User: The target is a bacterial HigA family addiction module antitoxin. The site mixes hydrophobic side chains, which favor burial, with charged ones, which are costly to strip of water. How can an antibody Fv accommodate both?

Target: MKREREPTHPGEILREDVLPALGMSVSEAARQLRVSRQALHRVLSGSSAVSADMAVRLGRFCGNGPDLWLRMQGAHDLWHAQQRLARELEHIPAHTVA

Starting antibody: VH: QVQLVQSGAEVKKPGASVKVSCKASGYTFTRYNMHWVRQAPGQGLEWMGYIKPKNGNTNYHQNFKDRVTMTRDTSISTAYMELSRLRSDDTAVYYCARQRFFDSPNDPFDPWGQGTTVTVSS VL: DIVMSQSPSSLSASVGDRVTITCKSSQSLFDDRYYIYRLAWYQQKPGKSPKLLIYWADWRASGVPDRFSGSGSGTDFTLTISSLQPEDFATYYCQQTSSPVTFGQGTKLEIK

Predicted complex (target, then binder):
Amino acid sequence: MKREREPTHPGEILREDVLPALGMSVSEAARQLRVSRQALHRVLSGSSAVSADMAVRLGRFCGNGPDLWLRMQGAHDLWHAQQRLARELEHIPAHTVA
Amino acid sequence: QVQLVQSGAEVKKPGASVKVSCKASGYTFTRYNMHWVRQAPGQGLEWMGYIKPKNGNTNYHQNFKDRVTMTRDTSISTAYMELSRLRSDDTAVYYCARQRFFDSPNDPFDPWGQGTTVTVSS
Amino acid sequence: DIVMSQSPSSLSASVGDRVTITCKSSQSLFDDRYYIYRLAWYQQKPGKSPKLLIYWADWRASGVPDRFSGSGSGTDFTLTISSLQPEDFATYYCQQTSSPVTFGQGTKLEIK
């Protein structure tokens, strides 16, 4: 399907939806997720990806499983790669198998 | 373990009010939105609105806005739905249902209460 | 309100059959923030409350047998029961999960 706008980084969901709904500080969330405060801040800002390890932690923490978090991260990363590689892709031949 | 248990069946006359309770157990009551859905005999499901138990804020479907009040008592983990000025076409089973993901408009309802039959007879 | 249209309204099938129920929405259900479709499927047996089967179009809820699957995108969605069992006699509802929440009118499945 077409990707007309930048997908949301999953850290934004955590920062803007999850933590406010819980009324929970970043420090307390890091403690409950058992990660460093610095690692969590990087995810919240979008400067670090949600790794598979973090997705498992978030999936347990939020009750929605790891695959949602990885799907969101994958969509975000794919969009950015497509933007970054747009001109390079013009030089990659497309093959079809008949 | 997660349960929603509703108050018993009610029979009302037109013009009266009914207040249905929904007691939650097995989870942190204030972390999930509570929705109310009704089902008239032989009919489909009709969404009425929700309440955020943490702060009491509500969002009602326009069709019920003037007649419905949703409240909660966090000390006993109980949500309430009151429908006033009852009509015969308000005869239905009324369900409470928990929205699974915190404050997310995209999560499904799980679990549902067992339902409360309200009969409005003239 | 987003209108949800199910088809068929009812059907009869035999144990072991593959059954398909469709649901169409009046608007796209894609959520580009969460990257999911705002669609769920419920099973309701007579005298019981609805039970969640599928959410986000294709995610099976906990405890739901593998024979139930969801698919679709945009405005067109499908619930499939791959090998019908006697306990699958029920009415099935699709739901879009945005406010105001709306449901399809239901599909009654009878086992021959």

Model: Editing the antibody offers clues. All structures and outcomes here are computed, and none has been measured. Numbering is sequential along each chain, rather than by an antibody convention. Each mutant is made from and compared with the template, the best design so far.

User: What would you expect from heavy-chain D107S?

Model: Expect stronger binding, probably. Neither side chain at this CDR-H3 position makes steady target contact, so the effect appears indirect. Heavy-chain Phe102 and Asp103 newly reach target Ala21 and Val18 respectively, while heavy-chain Phe101 leaves target Cys62 and light-chain Arg33 loses its salt bridge to target Glu12. Removing the charge may let the loop settle differently. This mutant becomes the template.

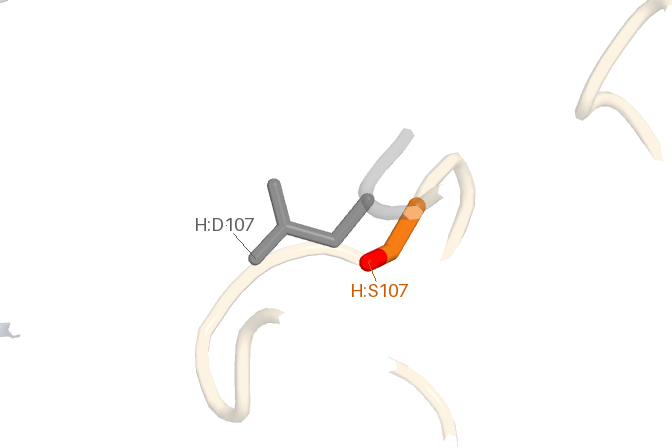
Heavy-chain D107S, old side chain gray and new orange, with no target residues (blue elsewhere) near enough to draw. These views use one predicted model apiece and draw its polar contacts as dashes; a bond that most other predictions lack is treated as absent in the text.

User: How do light-chain Y35N and W59F together alter recognition?

Model: Predicted recognition improves. In CDR-L1, Tyr35 rests against target Ala75, whereas the smaller Asn35 hydrogen-bonds to target Arg3 and the Arg71 backbone and touches Met72. In CDR-L2, Phe59 keeps tryptophan's contacts with target Asp67, Leu68 and Arg71. The Glu12 salt bridge returns, and heavy-chain Arg100 gains a hydrogen bond to the target Gly63 backbone. Neither edit can be credited alone, and both enter the template.

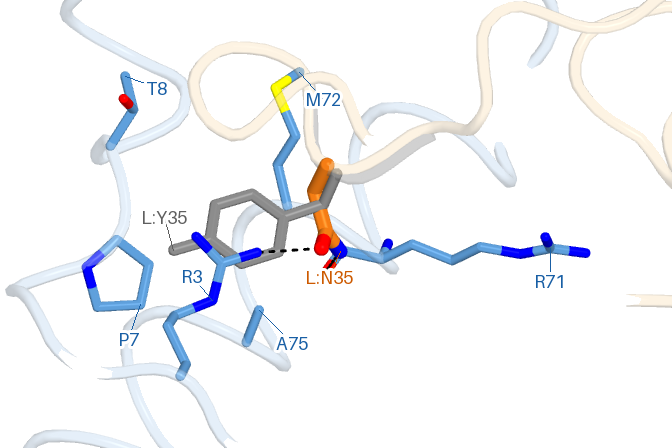
Light-chain Y35N with target Arg3, Arg71, Met72 and Ala75.

User: Is light-chain I36V tolerated without loss of affinity?

Model: Yes, predicted affinity is about unchanged. Both side chains at this CDR-L1 position only graze target Leu68, so the extra carbon probably contributes little. The template keeps Ile36.

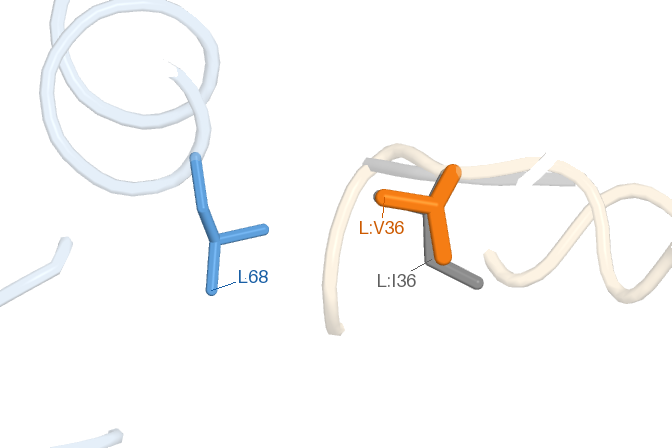
Light-chain I36V with target Leu68.

User: Tell me whether light-chain R33Y gains or loses affinity.

Model: It loses a great deal of predicted affinity. Arg33 in CDR-L1 forms salt bridges with target Glu12 and Asp17, lies against Thr8 and Ile13, and hydrogen-bonds to Thr8 through its backbone. The mutant cannot be placed reliably, so it is only an inference that this template depends on those charge pairs.

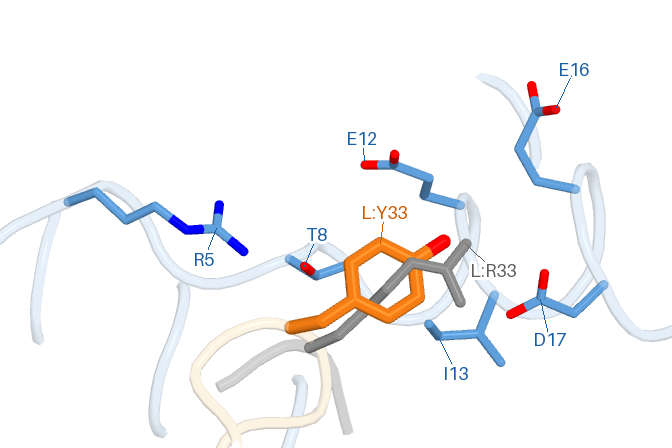
Light-chain R33Y with target Thr8, Glu12, Ile13 and Asp17.

User: Does light-chain R33L make the antibody less effective at binding?

Model: Yes, far less effective in the prediction. No trustworthy bound arrangement emerges. Leucine might suit target Ile13, but it offers the neighboring acids no polar partner. Arg33 stays.

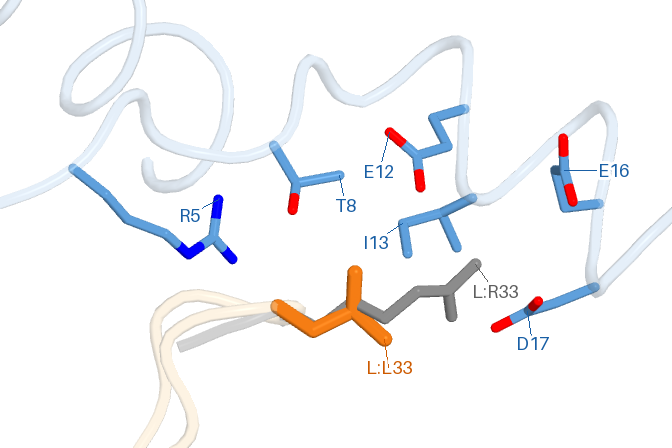
Light-chain R33L, overlaid on the template's pose, with target Glu12, Ile13 and Asp17.

User: What would you expect from light-chain N35V?

Model: Expect roughly unchanged binding. Valine gives up asparagine's hydrogen bonds but nestles against target Arg71, Met72 and Ala75. Nonpolar contact seems to compensate, suggesting that those bonds are replaceable. The template keeps Asn35.

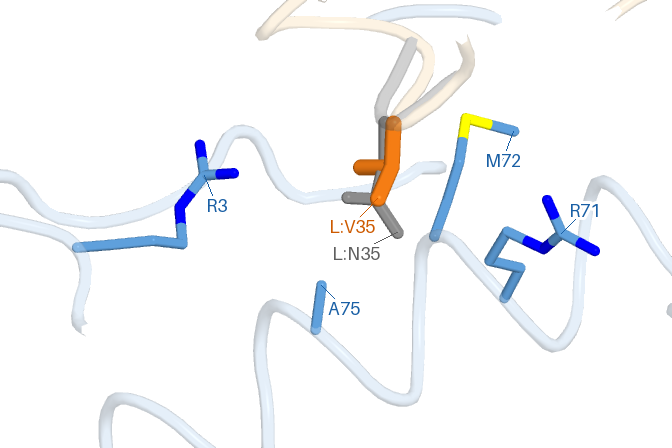
Light-chain N35V with target Arg3, Arg71, Met72 and Ala75.

User: How does light-chain Y34N alter recognition?

Model: Predicted recognition worsens sharply. Tyr34 in CDR-L1 leans on target Ile13 and hydrogen-bonds to Asp17, serving a hydrophobic and a charged neighbor at once. Asparagine is probably too short to do both, though the mutant's placement is too uncertain to confirm this. Tyr34 stays.

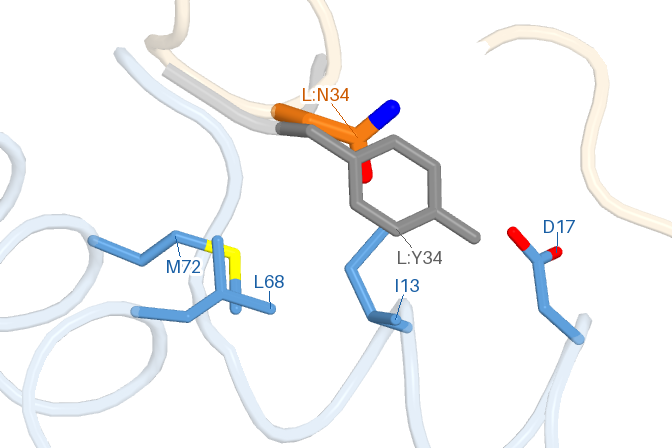
Light-chain Y34N, overlaid on the template's pose, with target Ile13, Asp17, Leu68 and Met72.

User: Is heavy-chain R100Y tolerated without loss of affinity?

Model: No, much of the predicted affinity is lost. Arg100 in CDR-H3 hydrogen-bonds to the target Gly63 backbone, while tyrosine finds no lasting contact. The antibody shifts, and light-chain Phe30 and Asp32 lose contacts with target Arg3. Arginine's long, flexible reach may help position the whole interface, and it stays.

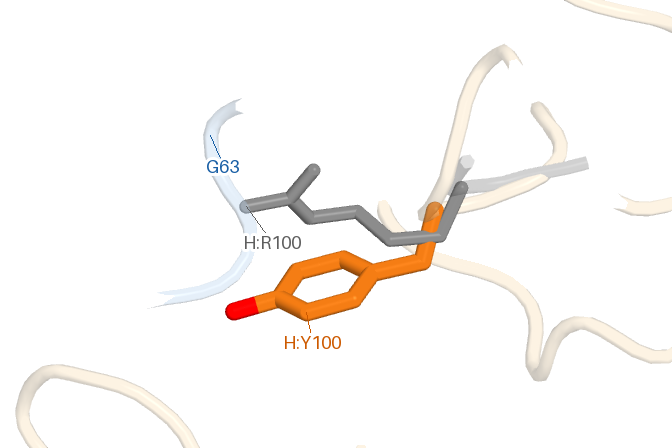
Heavy-chain R100Y with target Gly63.

User: Tell me whether light-chain Y37D gains or loses affinity.

Model: Predicted affinity falls steeply. Tyr37 in CDR-L1 has no consistent target contact, and aspartate only brushes target Met1, so direct contacts do not explain it. Light-chain Asn35 loses its bond to target Arg71 and heavy-chain Asp103 leaves target Asp17, hinting that the ring supports the loops. Tyr37 stays.

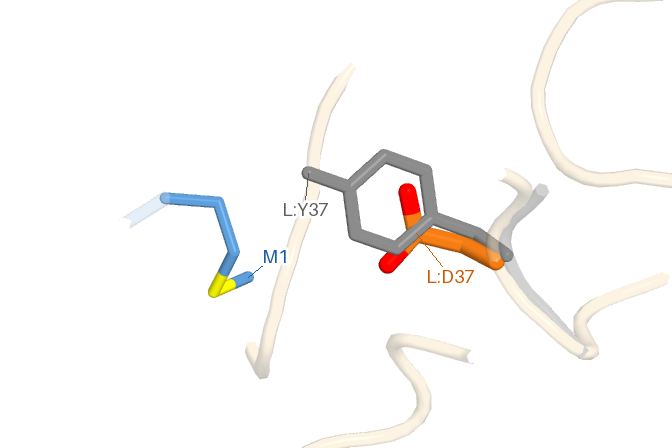
Light-chain Y37D with target Met1.

User: Do heavy-chain F102V and light-chain N35E together make binding less effective?

Model: Yes, far less effective as modelled. Phe102 in CDR-H3 covers target Val18, Ala21, Leu22 and Cys62, while valine reaches only Cys62. Glu35 forms a salt bridge with target Arg3, but light-chain Arg33 loses its bridge to target Glu12. Uncovering the hydrophobic patch is a plausible cause, although the edits' effects cannot be separated. Neither is kept.

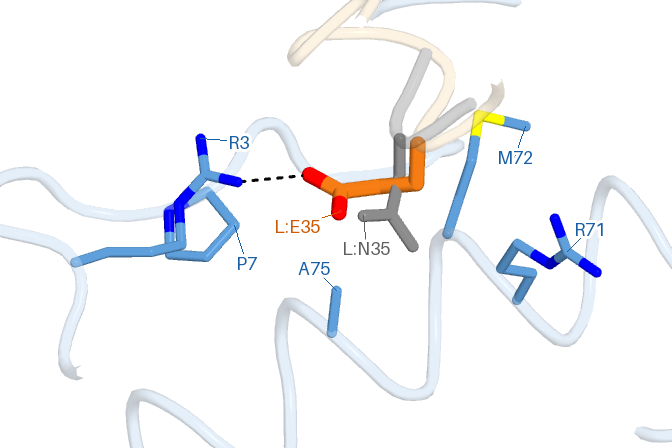
Light-chain N35E with target Arg3, Arg71, Met72 and Ala75.

User: What would you expect from light-chain F59D?

Model: Expect weaker binding, likely. Aspartate trades the ring's packing across target Asp67, Leu68 and Arg71 for a salt bridge with Arg71. That charge pair apparently cannot repay the lost surface, and nearby Asp67 may repel the new acid. Phe59 stays.

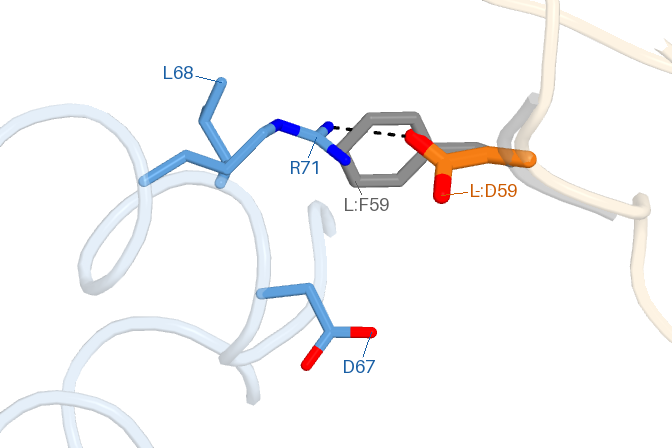
Light-chain F59D with target Asp67, Leu68 and Arg71.

User: How does heavy-chain F102P alter recognition?

Model: Recognition is predicted to worsen greatly. Proline merely skims target Cys62 and Gly63, abandoning Val18, Ala21 and Leu22. Like valine, it seems too small for this patch. It may also distort the loop, since heavy-chain Asp103 loses its contacts too. Phe102 stays.

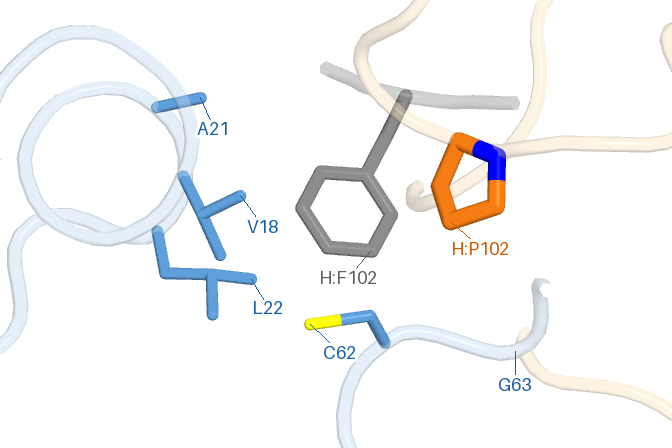
Heavy-chain F102P with target Val18, Ala21, Leu22, Cys62 and Gly63.

User: Is heavy-chain R100P tolerated without loss of affinity?

Model: No, the predicted loss is large. Proline makes only glancing contact with target Cys62 and Gly63 and, like tyrosine, loses the hydrogen bond. Heavy-chain Arg31 and Asp103 also lose contacts, again suggesting a positioning role for Arg100, which stays.

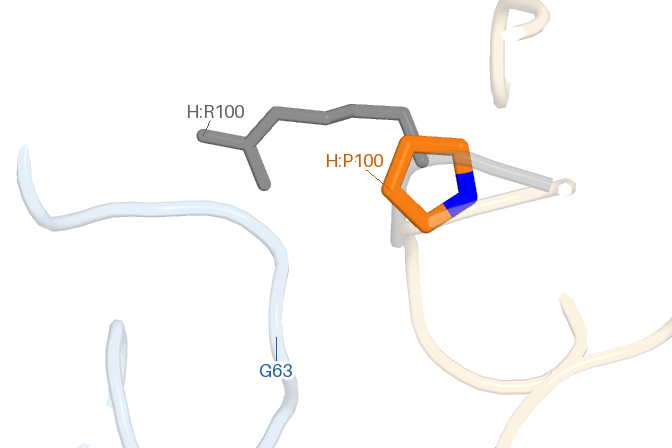
Heavy-chain R100P with target Gly63, the template overlaid on the mutant's pose.

User: Tell me whether heavy-chain D103K with light-chain N35D gains or loses affinity.

Model: It loses heavily in predicted affinity. In the template, Asp103 lies against target Asp17 and Val18, and Asn35 bonds to target Arg3 and Arg71. Both new charges look complementary on paper, yet no reliable complex emerges, so contacts cannot show which edit is responsible. Neither is kept.

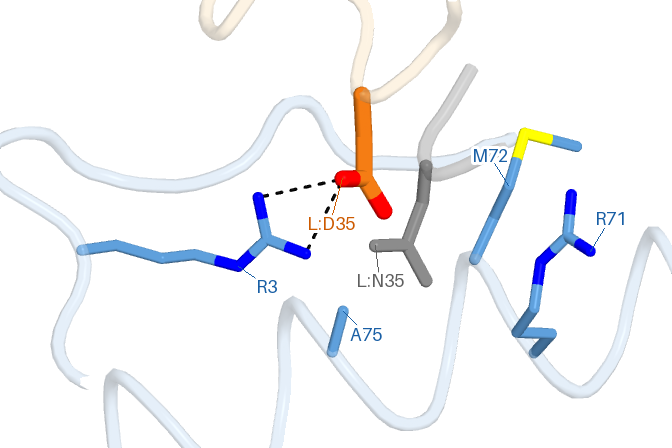
Light-chain N35D with target Arg3, Arg71, Met72 and Ala75.

User: Does heavy-chain D103W make the antibody less effective at binding?

Model: No, it is predicted to be more effective. Where aspartate meets only target Asp17 and Val18, tryptophan reaches from CDR-H3 to target Ile13, Val18, Cys62, Asn64, Leu68 and Trp69, and hydrogen-bonds to the Cys62 backbone. Filling this largely hydrophobic region and removing an acid beside Asp17 probably outweigh some lost light-chain contacts, including Asn35's bond to target Arg71. This mutant becomes the template.

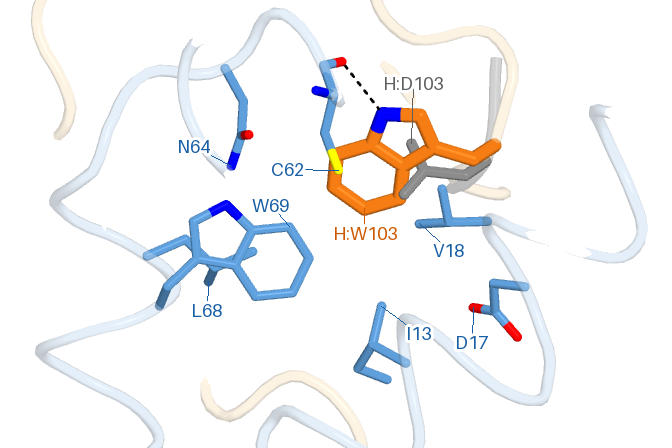
Heavy-chain D103W with target Ile13, Asp17, Val18, Cys62, Asn64, Leu68 and Trp69.

User: What would you expect from light-chain R33Y on this template?

Model: Expect roughly unchanged binding. Tyrosine gives up the salt bridges but keeps the backbone bond to target Thr8, lies along Thr8, Glu12, Ile13 and Asp17, and hydrogen-bonds to Asp17. Only heavy-chain Trp103 distinguishes this from the earlier R33Y mutant, so its anchoring plausibly makes the charge pairs dispensable. The template keeps Arg33.

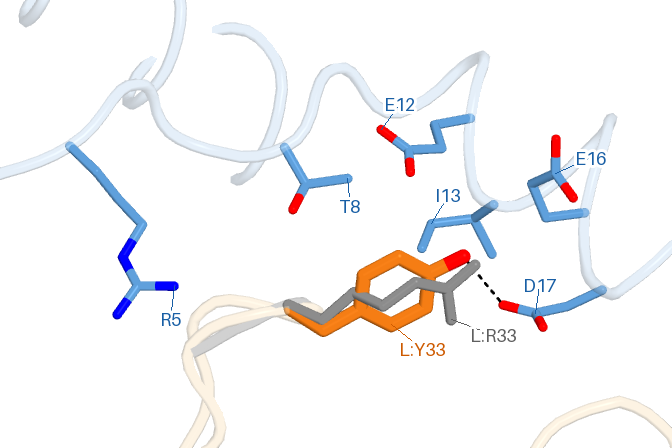
Light-chain R33Y with target Arg5, Thr8, Glu12, Ile13 and Asp17.

User: Which design is best overall?

Model: The one carrying heavy-chain D103W and D107S with light-chain Y35N and W59F. It is predicted to bind far better than the starting antibody, with a confidently modelled interface.

Final antibody: VH: QVQLVQSGAEVKKPGASVKVSCKASGYTFTRYNMHWVRQAPGQGLEWMGYIKPKNGNTNYHQNFKDRVTMTRDTSISTAYMELSRLRSDDTAVYYCARQRFFWSPNSPFDPWGQGTTVTVSS VL: DIVMSQSPSSLSASVGDRVTITCKSSQSLFDDRYNIYRLAWYQQKPGKSPKLLIYWADFRASGVPDRFSGSGSGTDFTLTISSLQPEDFATYYCQQTSSPVTFGQGTKLEIK

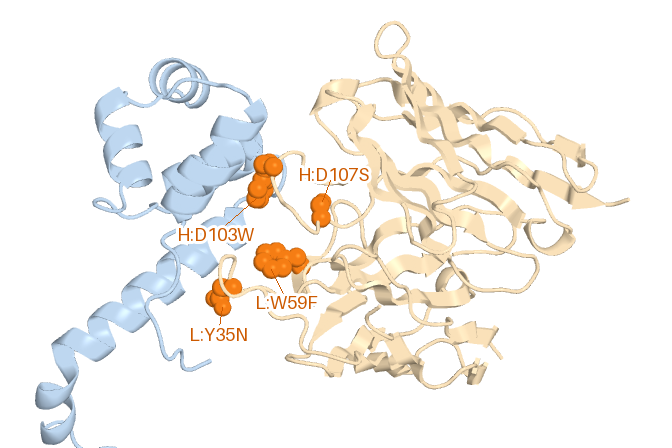
The final complex, target pale blue and antibody pale orange, with side chains that differ from the start as orange spheres.

User: What does this target want from a binder?

Model: The predictions favor large aromatics on its hydrophobic surface: heavy-chain Phe102 over target Val18, Ala21 and Leu22, and heavy-chain Trp103 against target Ile13, Leu68 and Trp69. Beside them, they favor heavy-chain Arg100 bonding to the target Gly63 backbone.

In the light chain, they favor Tyr34 and Arg33 facing target Ile13 and the nearby acids, with tyrosine an option at position 33 when heavy-chain Trp103 is present. Light-chain position 59 suits an aromatic ring and position 35 accepts asparagine or valine. Light-chain Asp32 and Asp58 pair with target arginines, though no mutant probes them.

The predictions argue against shrinking the contacting aromatics to small side chains, placing proline at heavy-chain 100 or 102, or trading broad packing for a salt bridge. Residues without steady target contact matter too: light-chain Tyr37 and heavy-chain Ser107 are each favored over aspartate.